A surface that mixes greasy side chains with acidic ones sets a binder an awkward chemical problem: it has to cover the first without stranding the second away from water. Such was the site on this target, an SMI1/KNR4 family protein from Streptomyces. The binding outcomes and structures here were all computed, with no experiment behind them.

The target sequence: MTLSDNEIEQPFQDAGFEVFGRFPASEPSATKAFNRVMNVAAKPIDKIPCDELDAVDKVNKAWVTRARNSGVLTGDGSFLAIGSLDYGWLRLRLTSAANIFALEQPDGDLLFIARSFSGHRVCAVSREGSEYWILEEEFLPGGS

The starting minibinder, 64 residues long: MEEKELKEEIKERFEALLRIGYIQLRDSEEFREIFKGVTSGLSPEEKEELREFAREFLEEKRKQ

Co-folded model of the target and the binder:
Amino acid sequence: MTLSDNEIEQPFQDAGFEVFGRFPASEPSATKAFNRVMNVAAKPIDKIPCDELDAVDKVNKAWVTRARNSGVLTGDGSFLAIGSLDYGWLRLRLTSAANIFALEQPDGDLLFIARSFSGHRVCAVSREGSEYWILEEEFLPGGS
Amino acid sequence: MEEKELKEEIKERFEALLRIGYIQLRDSEEFREIFKGVTSGLSPEEKEELREFAREFLEEKRKQ
């Protein structure tokens, strides 16, 4: 089963991001970035317990801080996010209304993987058991 | 710390990825490459424990 572009893009618009559509294929590919972030050996830079009273606020703030400081976000808040491994990279812009948790599924599944336009930096949020993980990865030129 | 089988933890992860639409099962070779990439950091012993995982997972999901 293959989701349409609208079905991939709509959840991000509903989550408060500005959506600009599919970004041209570039390195690292969505699969390479996904494999780095979701590698079983990956080490998060921050862990926030899911049952913490202000977890939603902490996760959203932590991701924005890391994405901005690493250069994933441009000056106007633009970045790329994985739509799906088939879709590839979706061009988005951060707004004041954006809420990563609007991407969370009813059963608590959450995965949000973003990269810079240059491709050198990746910043992600994932739900891992009873924690939300903030992950940050760096790619060398050529996607390695 | 909760004690979990490595195979069960990996299965839960891939089931979640299917639910959120990140991966699809229409190409078994593609799935096997994703599995290899995700598990590349595991020890040889852990990889051997998962030797049949991809085949078993694909077979289970095709029945659904």

The starting design had no reliably modelled position on the target. Each round made substitutions in the best design so far and was judged against it.

## Round 1: Arg13

With asparagine in place of Arg13, in the binder's first helix, the variant was predicted to lose affinity. The substitution removed a positive charge, but neither version docked convincingly, so no contact could explain the loss.

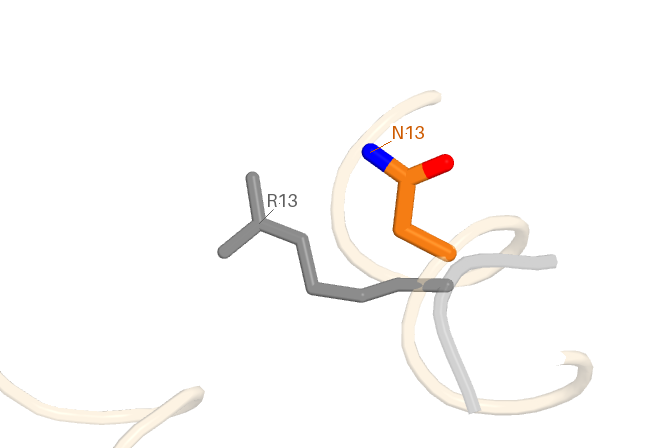
Asparagine in place of Arg13, with the old binder overlaid on the new pose and no target residue in range (in close-ups, old side chains are gray, new ones orange and target residues blue). The close-ups each come from a single predicted structure, whose polar contacts are dashed; the text goes by what most predictions agree on, which may be fewer bonds.

## Round 2: Ile20

Glutamate in place of Ile20 gave a binder expected to associate less readily. This put an acid at a greasy position late in the first helix, and the pose remained uncertain.

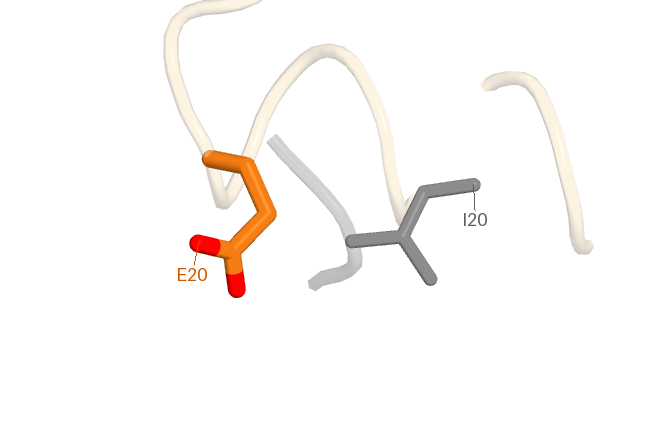
Glutamate in place of Ile20, with the old binder overlaid on the new pose and no target residue nearby.

## Round 3: Ile20, Arg26 and Ile34

For phenylalanine in place of Ile20, lysine in place of Arg26 and leucine in place of Ile34, the computed outcome was a loss. Spanning the first helix, following loop and second helix, these substitutions preserved charge and greasiness but yielded no dependable pose to interpret.

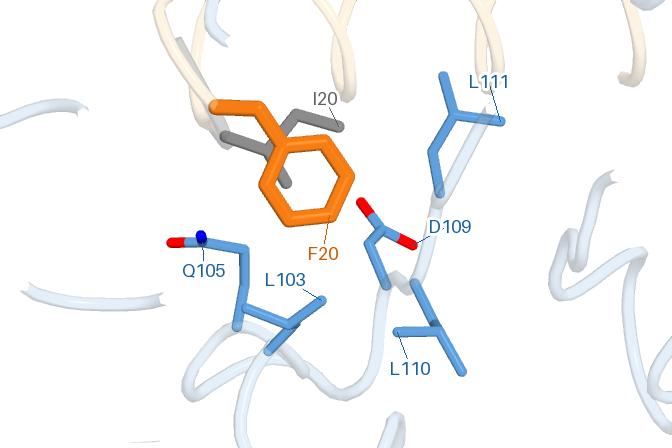
Phenylalanine in place of Ile20, with target Leu103, Gln105, Asp109, Leu110 and Leu111.

## Round 4: Ile34

Here was the deal with valine in place of Ile34: it bound worse in the prediction. The second helix lost one carbon, and the docking stayed too uncertain to say why that mattered.

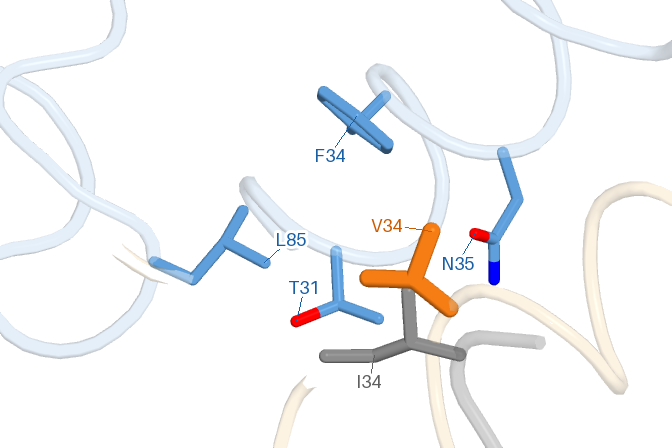
Valine in place of Ile34, with target Thr31, Phe34, Asn35 and Leu85.

## Round 5: Gln24

Given methionine in place of Gln24, the binder was expected to hold less strongly. A greasier loop residue did not settle the pose, and the starting design remained the best so far.

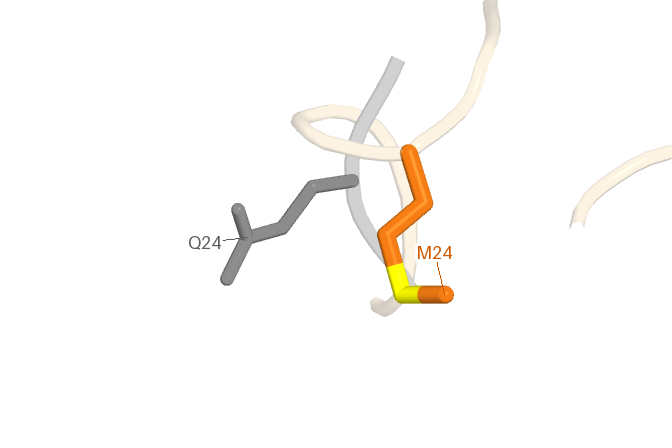
Methionine in place of Gln24, with the old binder overlaid on the new pose and no target residue nearby.

## Round 6: Ile20, Tyr22 and Val38

In silico, arginine in place of Ile20, tryptophan in place of Tyr22 and leucine in place of Val38 raised affinity greatly. A well-defined pose emerged, and all three were carried forward.

The binder's Arg20 formed a salt bridge with target Asp109 and lay against Gln105 and Leu111. From the loop, Trp22 spread its broad ring across target Phe34, Ile82, Ser84, Leu85 and Leu111, with hydrogen bonds to the backbones of Gly83 and Leu85. In the second helix, the binder's Leu38 met target Phe34 and Met38, while its backbone hydrogen-bonded to Asn39 and Val40. Charge met opposite charge and grease met grease, though no single substitution could claim the gain.

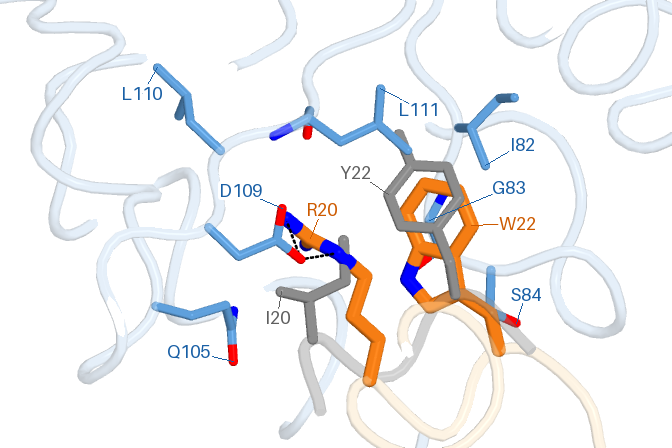
Tryptophan in place of Tyr22 and arginine in place of Ile20, with target residues including Ile82, Ser84, Asp109 and Leu111.

## Round 7: Leu17

The variant with isoleucine in place of Leu17 was predicted to lose much of its affinity. From the first helix, leucine had rested on target Phe34 and Leu85; with isoleucine, the pose became unreliable. Since the two are isomers, shape was the likely cause, as isoleucine branches closer to the backbone.

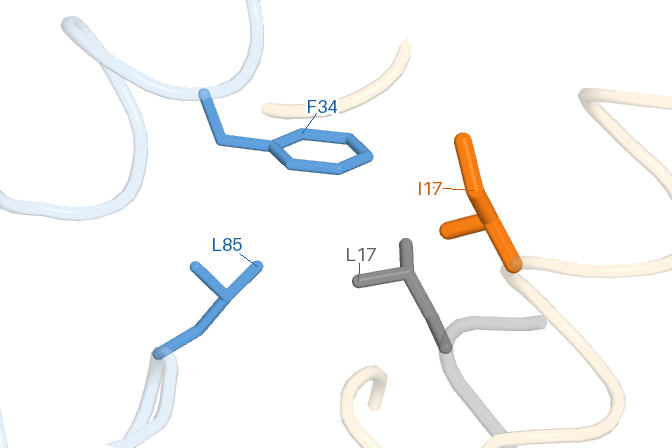
Isoleucine in place of Leu17, overlaid on the earlier design's pose, with target Phe34 and Leu85.

## Round 8: Ala16

Isoleucine in place of Ala16 gave a binder modelled to associate far more readily, and it was kept. Alanine had only grazed target Asp109, whereas the larger side chain pressed against it, perhaps filling a gap beside the first helix. The binder's Trp22 gained packing against target Gly83 but lost both hydrogen bonds, and its Arg20 left target Leu111, so the contacts only partly explained so large a gain.

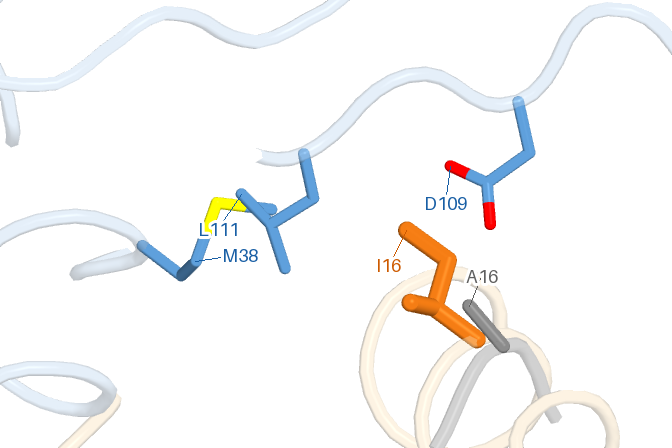
Isoleucine in place of Ala16, with target Met38, Asp109 and Leu111.

## Round 9: Trp22

For leucine in place of Trp22, the computed outcome was a heavy loss. Tryptophan had covered the target patch around Phe34 and Ile82, while leucine merely brushed Leu85 and Leu111. The binder's Leu17 also lost touch with target Leu85, and a new salt bridge from its Arg13 to target Glu128 did not compensate. Greasiness apparently was not enough without the ring's breadth.

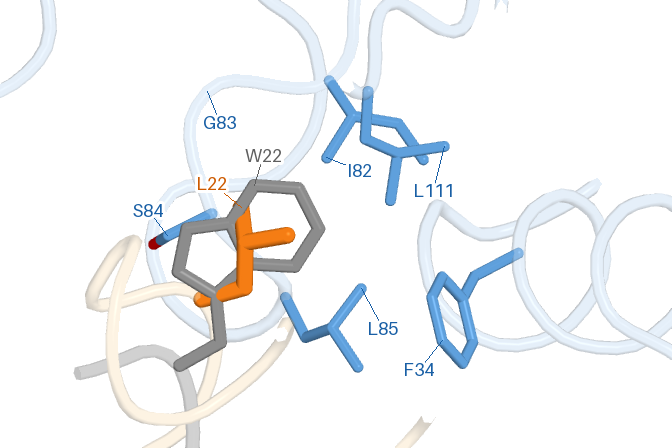
Leucine in place of Trp22, with target Phe34, Ile82, Gly83, Ser84, Leu85 and Leu111.

## Round 10: Ile16, Arg20 and Leu38

With arginine in place of Ile16, tyrosine in place of Arg20 and glutamine in place of Leu38, predicted binding was far worse. Yet the new contacts looked attractive: the binder's Arg16 paired with target Asp109 and Glu128, and Tyr20 traded a salt bridge for packing and hydrogen bonds along target Asp109, Leu110 and Leu111.

The binder's Gln38, however, hydrogen-bonded to target Asn35 and gave up leucine's packing and backbone bonds. Losing that anchor may have outweighed the additions, though the three effects could not be separated.

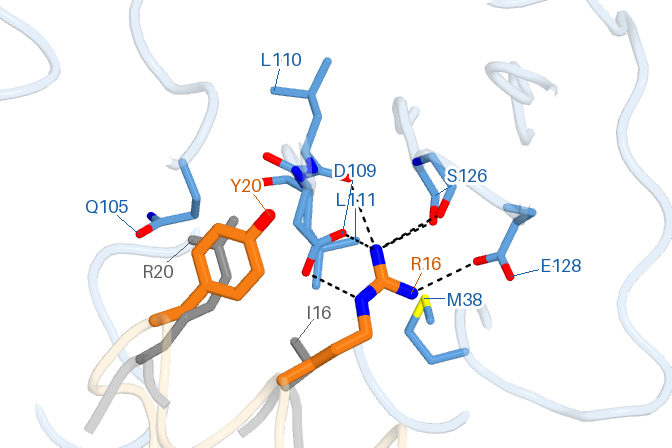
Tyrosine in place of Arg20 and arginine in place of Ile16, with target residues including Asp109, Leu110, Leu111 and Glu128.

## Round 11: Glu9

Given lysine in place of Glu9, the binder was expected to hold more strongly, and this became the best design so far. Glutamate in the first helix had sat near the like charge of target Glu128. Lysine formed a salt bridge there and lay against target Val40, while the binder's Arg13 also paired with Glu128. Turning repulsion into attraction probably drove the gain.

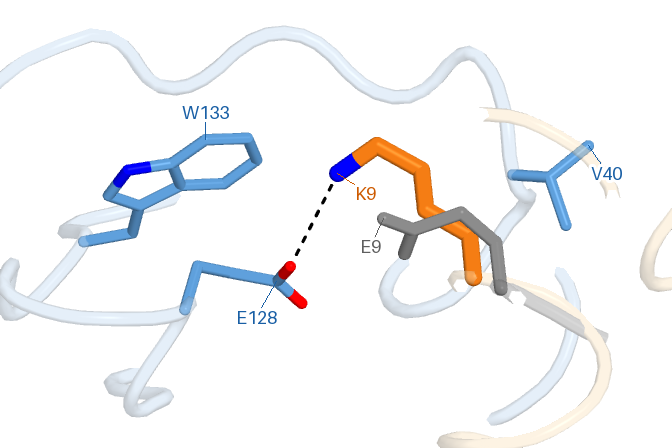
Lysine in place of Glu9, with target Val40, Glu128 and Trp133.

## Round 12: Glu3, Ile23 and Glu52

In silico, isoleucine in place of Glu3, asparagine in place of Ile23 and lysine in place of Glu52 left affinity about the same. None of these positions, in the first helix, loop and third helix, touched the target consistently before or after. The substitutions were not kept.

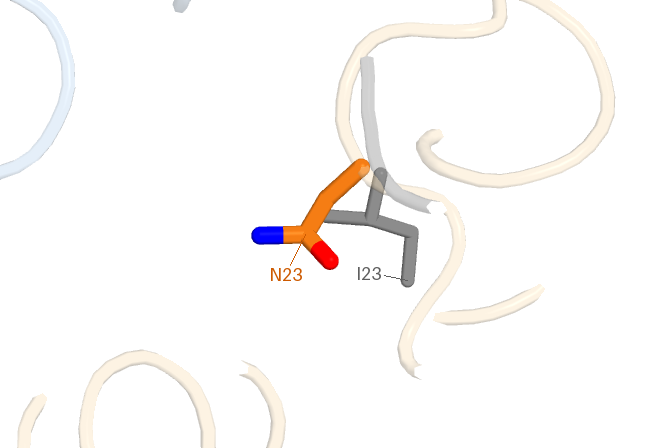
Asparagine in place of Ile23, with no target residue close enough to draw.

## Round 13: Arg13

The variant with asparagine in place of Arg13 was predicted to lose affinity, as in round 1, but now there was a pose to read. Both side chains lay against target Met38 and hydrogen-bonded to its backbone. Only arginine formed a salt bridge with Glu128, suggesting that its charge and reach mattered.

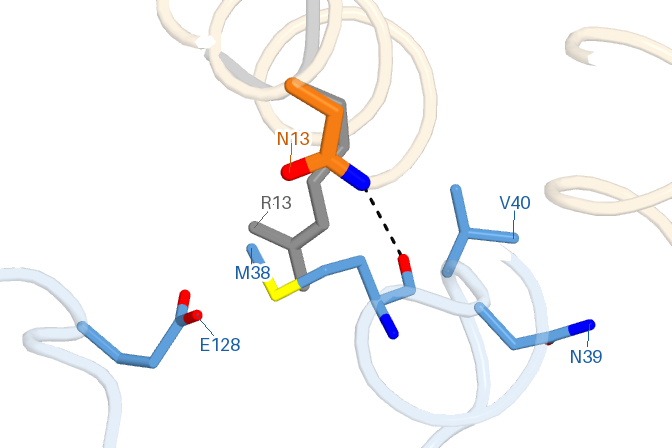
Asparagine in place of Arg13, with target Met38, Asn39, Val40 and Glu128.

## Round 14: Leu17, Leu38 and Leu42

Isoleucine in place of Leu17, phenylalanine in place of Leu38 and methionine in place of Leu42 gave a binder expected to associate far less readily. The binder's Phe38 still met target Phe34 and Met38 but lost the backbone bonds to Asn39 and Val40. Its loop residue Met42 barely reached target Val40, where leucine had packed, and its Ile10 lost that contact too. The binder's Ile17 kept touching target Phe34 but, given round 7, may have shared the blame.

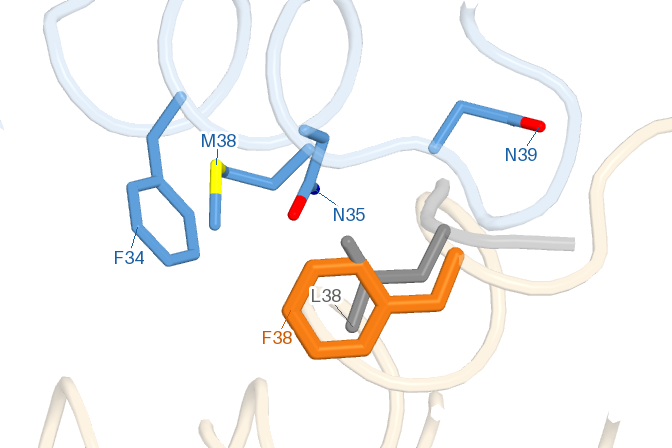
Phenylalanine in place of Leu38, with target Phe34, Asn35, Met38 and Asn39.

## Round 15: Arg20, Gly21 and Ile34

For asparagine in place of Arg20, isoleucine in place of Gly21 and tyrosine in place of Ile34, the computed outcome was a steep loss, with no trustworthy pose. Arginine had paired with target Asp109, glycine had grazed target Met1, and isoleucine had skimmed target Thr31, Asn35 and Leu85. The missing charge, a stiffer loop or crowding could each have contributed.

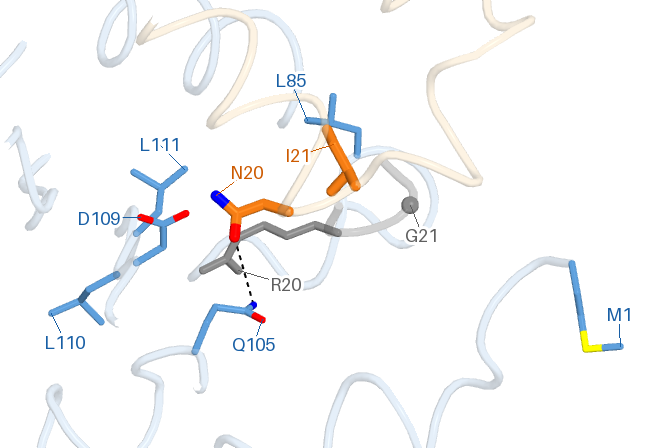
Asparagine in place of Arg20 and isoleucine in place of Gly21, with target residues including Met1, Gln105 and Asp109.

## Round 16: Ser40, Glu48 and Arg62

With glutamate in place of Ser40 and lysine in place of both Glu48 and Arg62, predicted binding was about the same, and nothing was kept. The binder's loop position 40 bonded to target Asn39 through its backbone, which either side chain allowed. The other two, in the third helix, made no lasting contact.

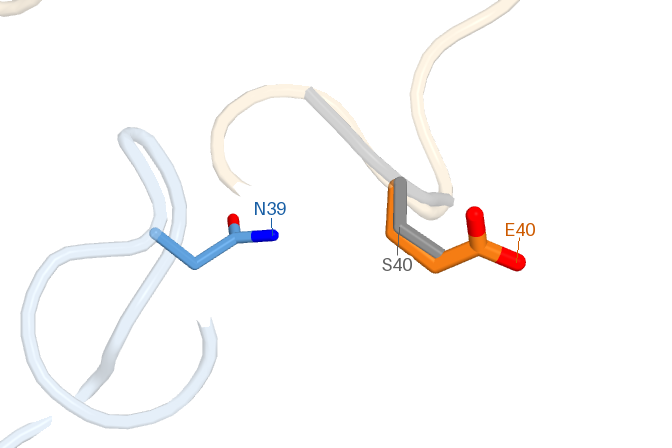
Glutamate in place of Ser40, with target Asn39.

## Round 17: Ile23

Given asparagine in place of Ile23 alone, the binder was expected to hold about as strongly. Neither residue engaged the target steadily, so the chemistry of this loop position seemed to matter little, and isoleucine stayed.

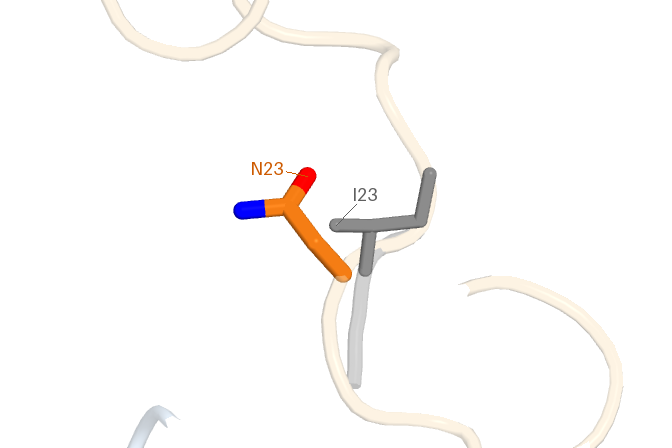
Asparagine in place of Ile23, with no target residue in range.

## What the target wants

The best design overall came from round 11 and carried Lys9, Ile16, Arg20, Trp22 and Leu38. It had a confidently modelled interface and was predicted to bind far better than the start.

Its sequence: MEEKELKEKIKERFEILLRRGWIQLRDSEEFREIFKGLTSGLSPEEKEELREFAREFLEEKRKQ

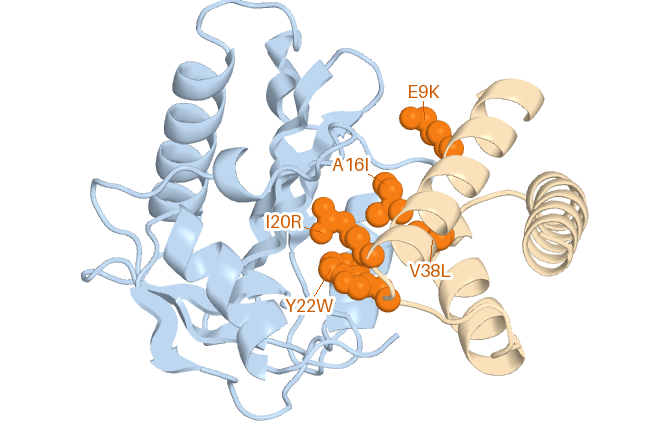
The final complex, with the target pale blue, the binder pale orange and side chains that differ from the start as orange spheres.

The predictions favored a hydrophobic center with specific shapes: a broad tryptophan at binder position 22 over target Phe34, Ile82, Leu85 and Leu111, and leucine at 17 against target Phe34. Leucine at binder position 38, never changed alone, combined packing with backbone bonds to target Asn39 and Val40. The binder's Leu6, Ile10 and Leu42 also gathered around target Val40. Isoleucine was preferred to alanine at binder position 16, though it showed no steady contact in the final model.

Around that center, the predictions favored long, positive side chains facing the target's acids: the binder's Lys9 and Arg13 at Glu128 and, with less direct evidence, Arg19 at Asp107 and Asp109 and Arg20 at Asp109. They argued against an acid at binder position 9, asparagine at 13, isoleucine at 17, shrinking the ring at 22, and trading well-fitted packing for extra polar contacts.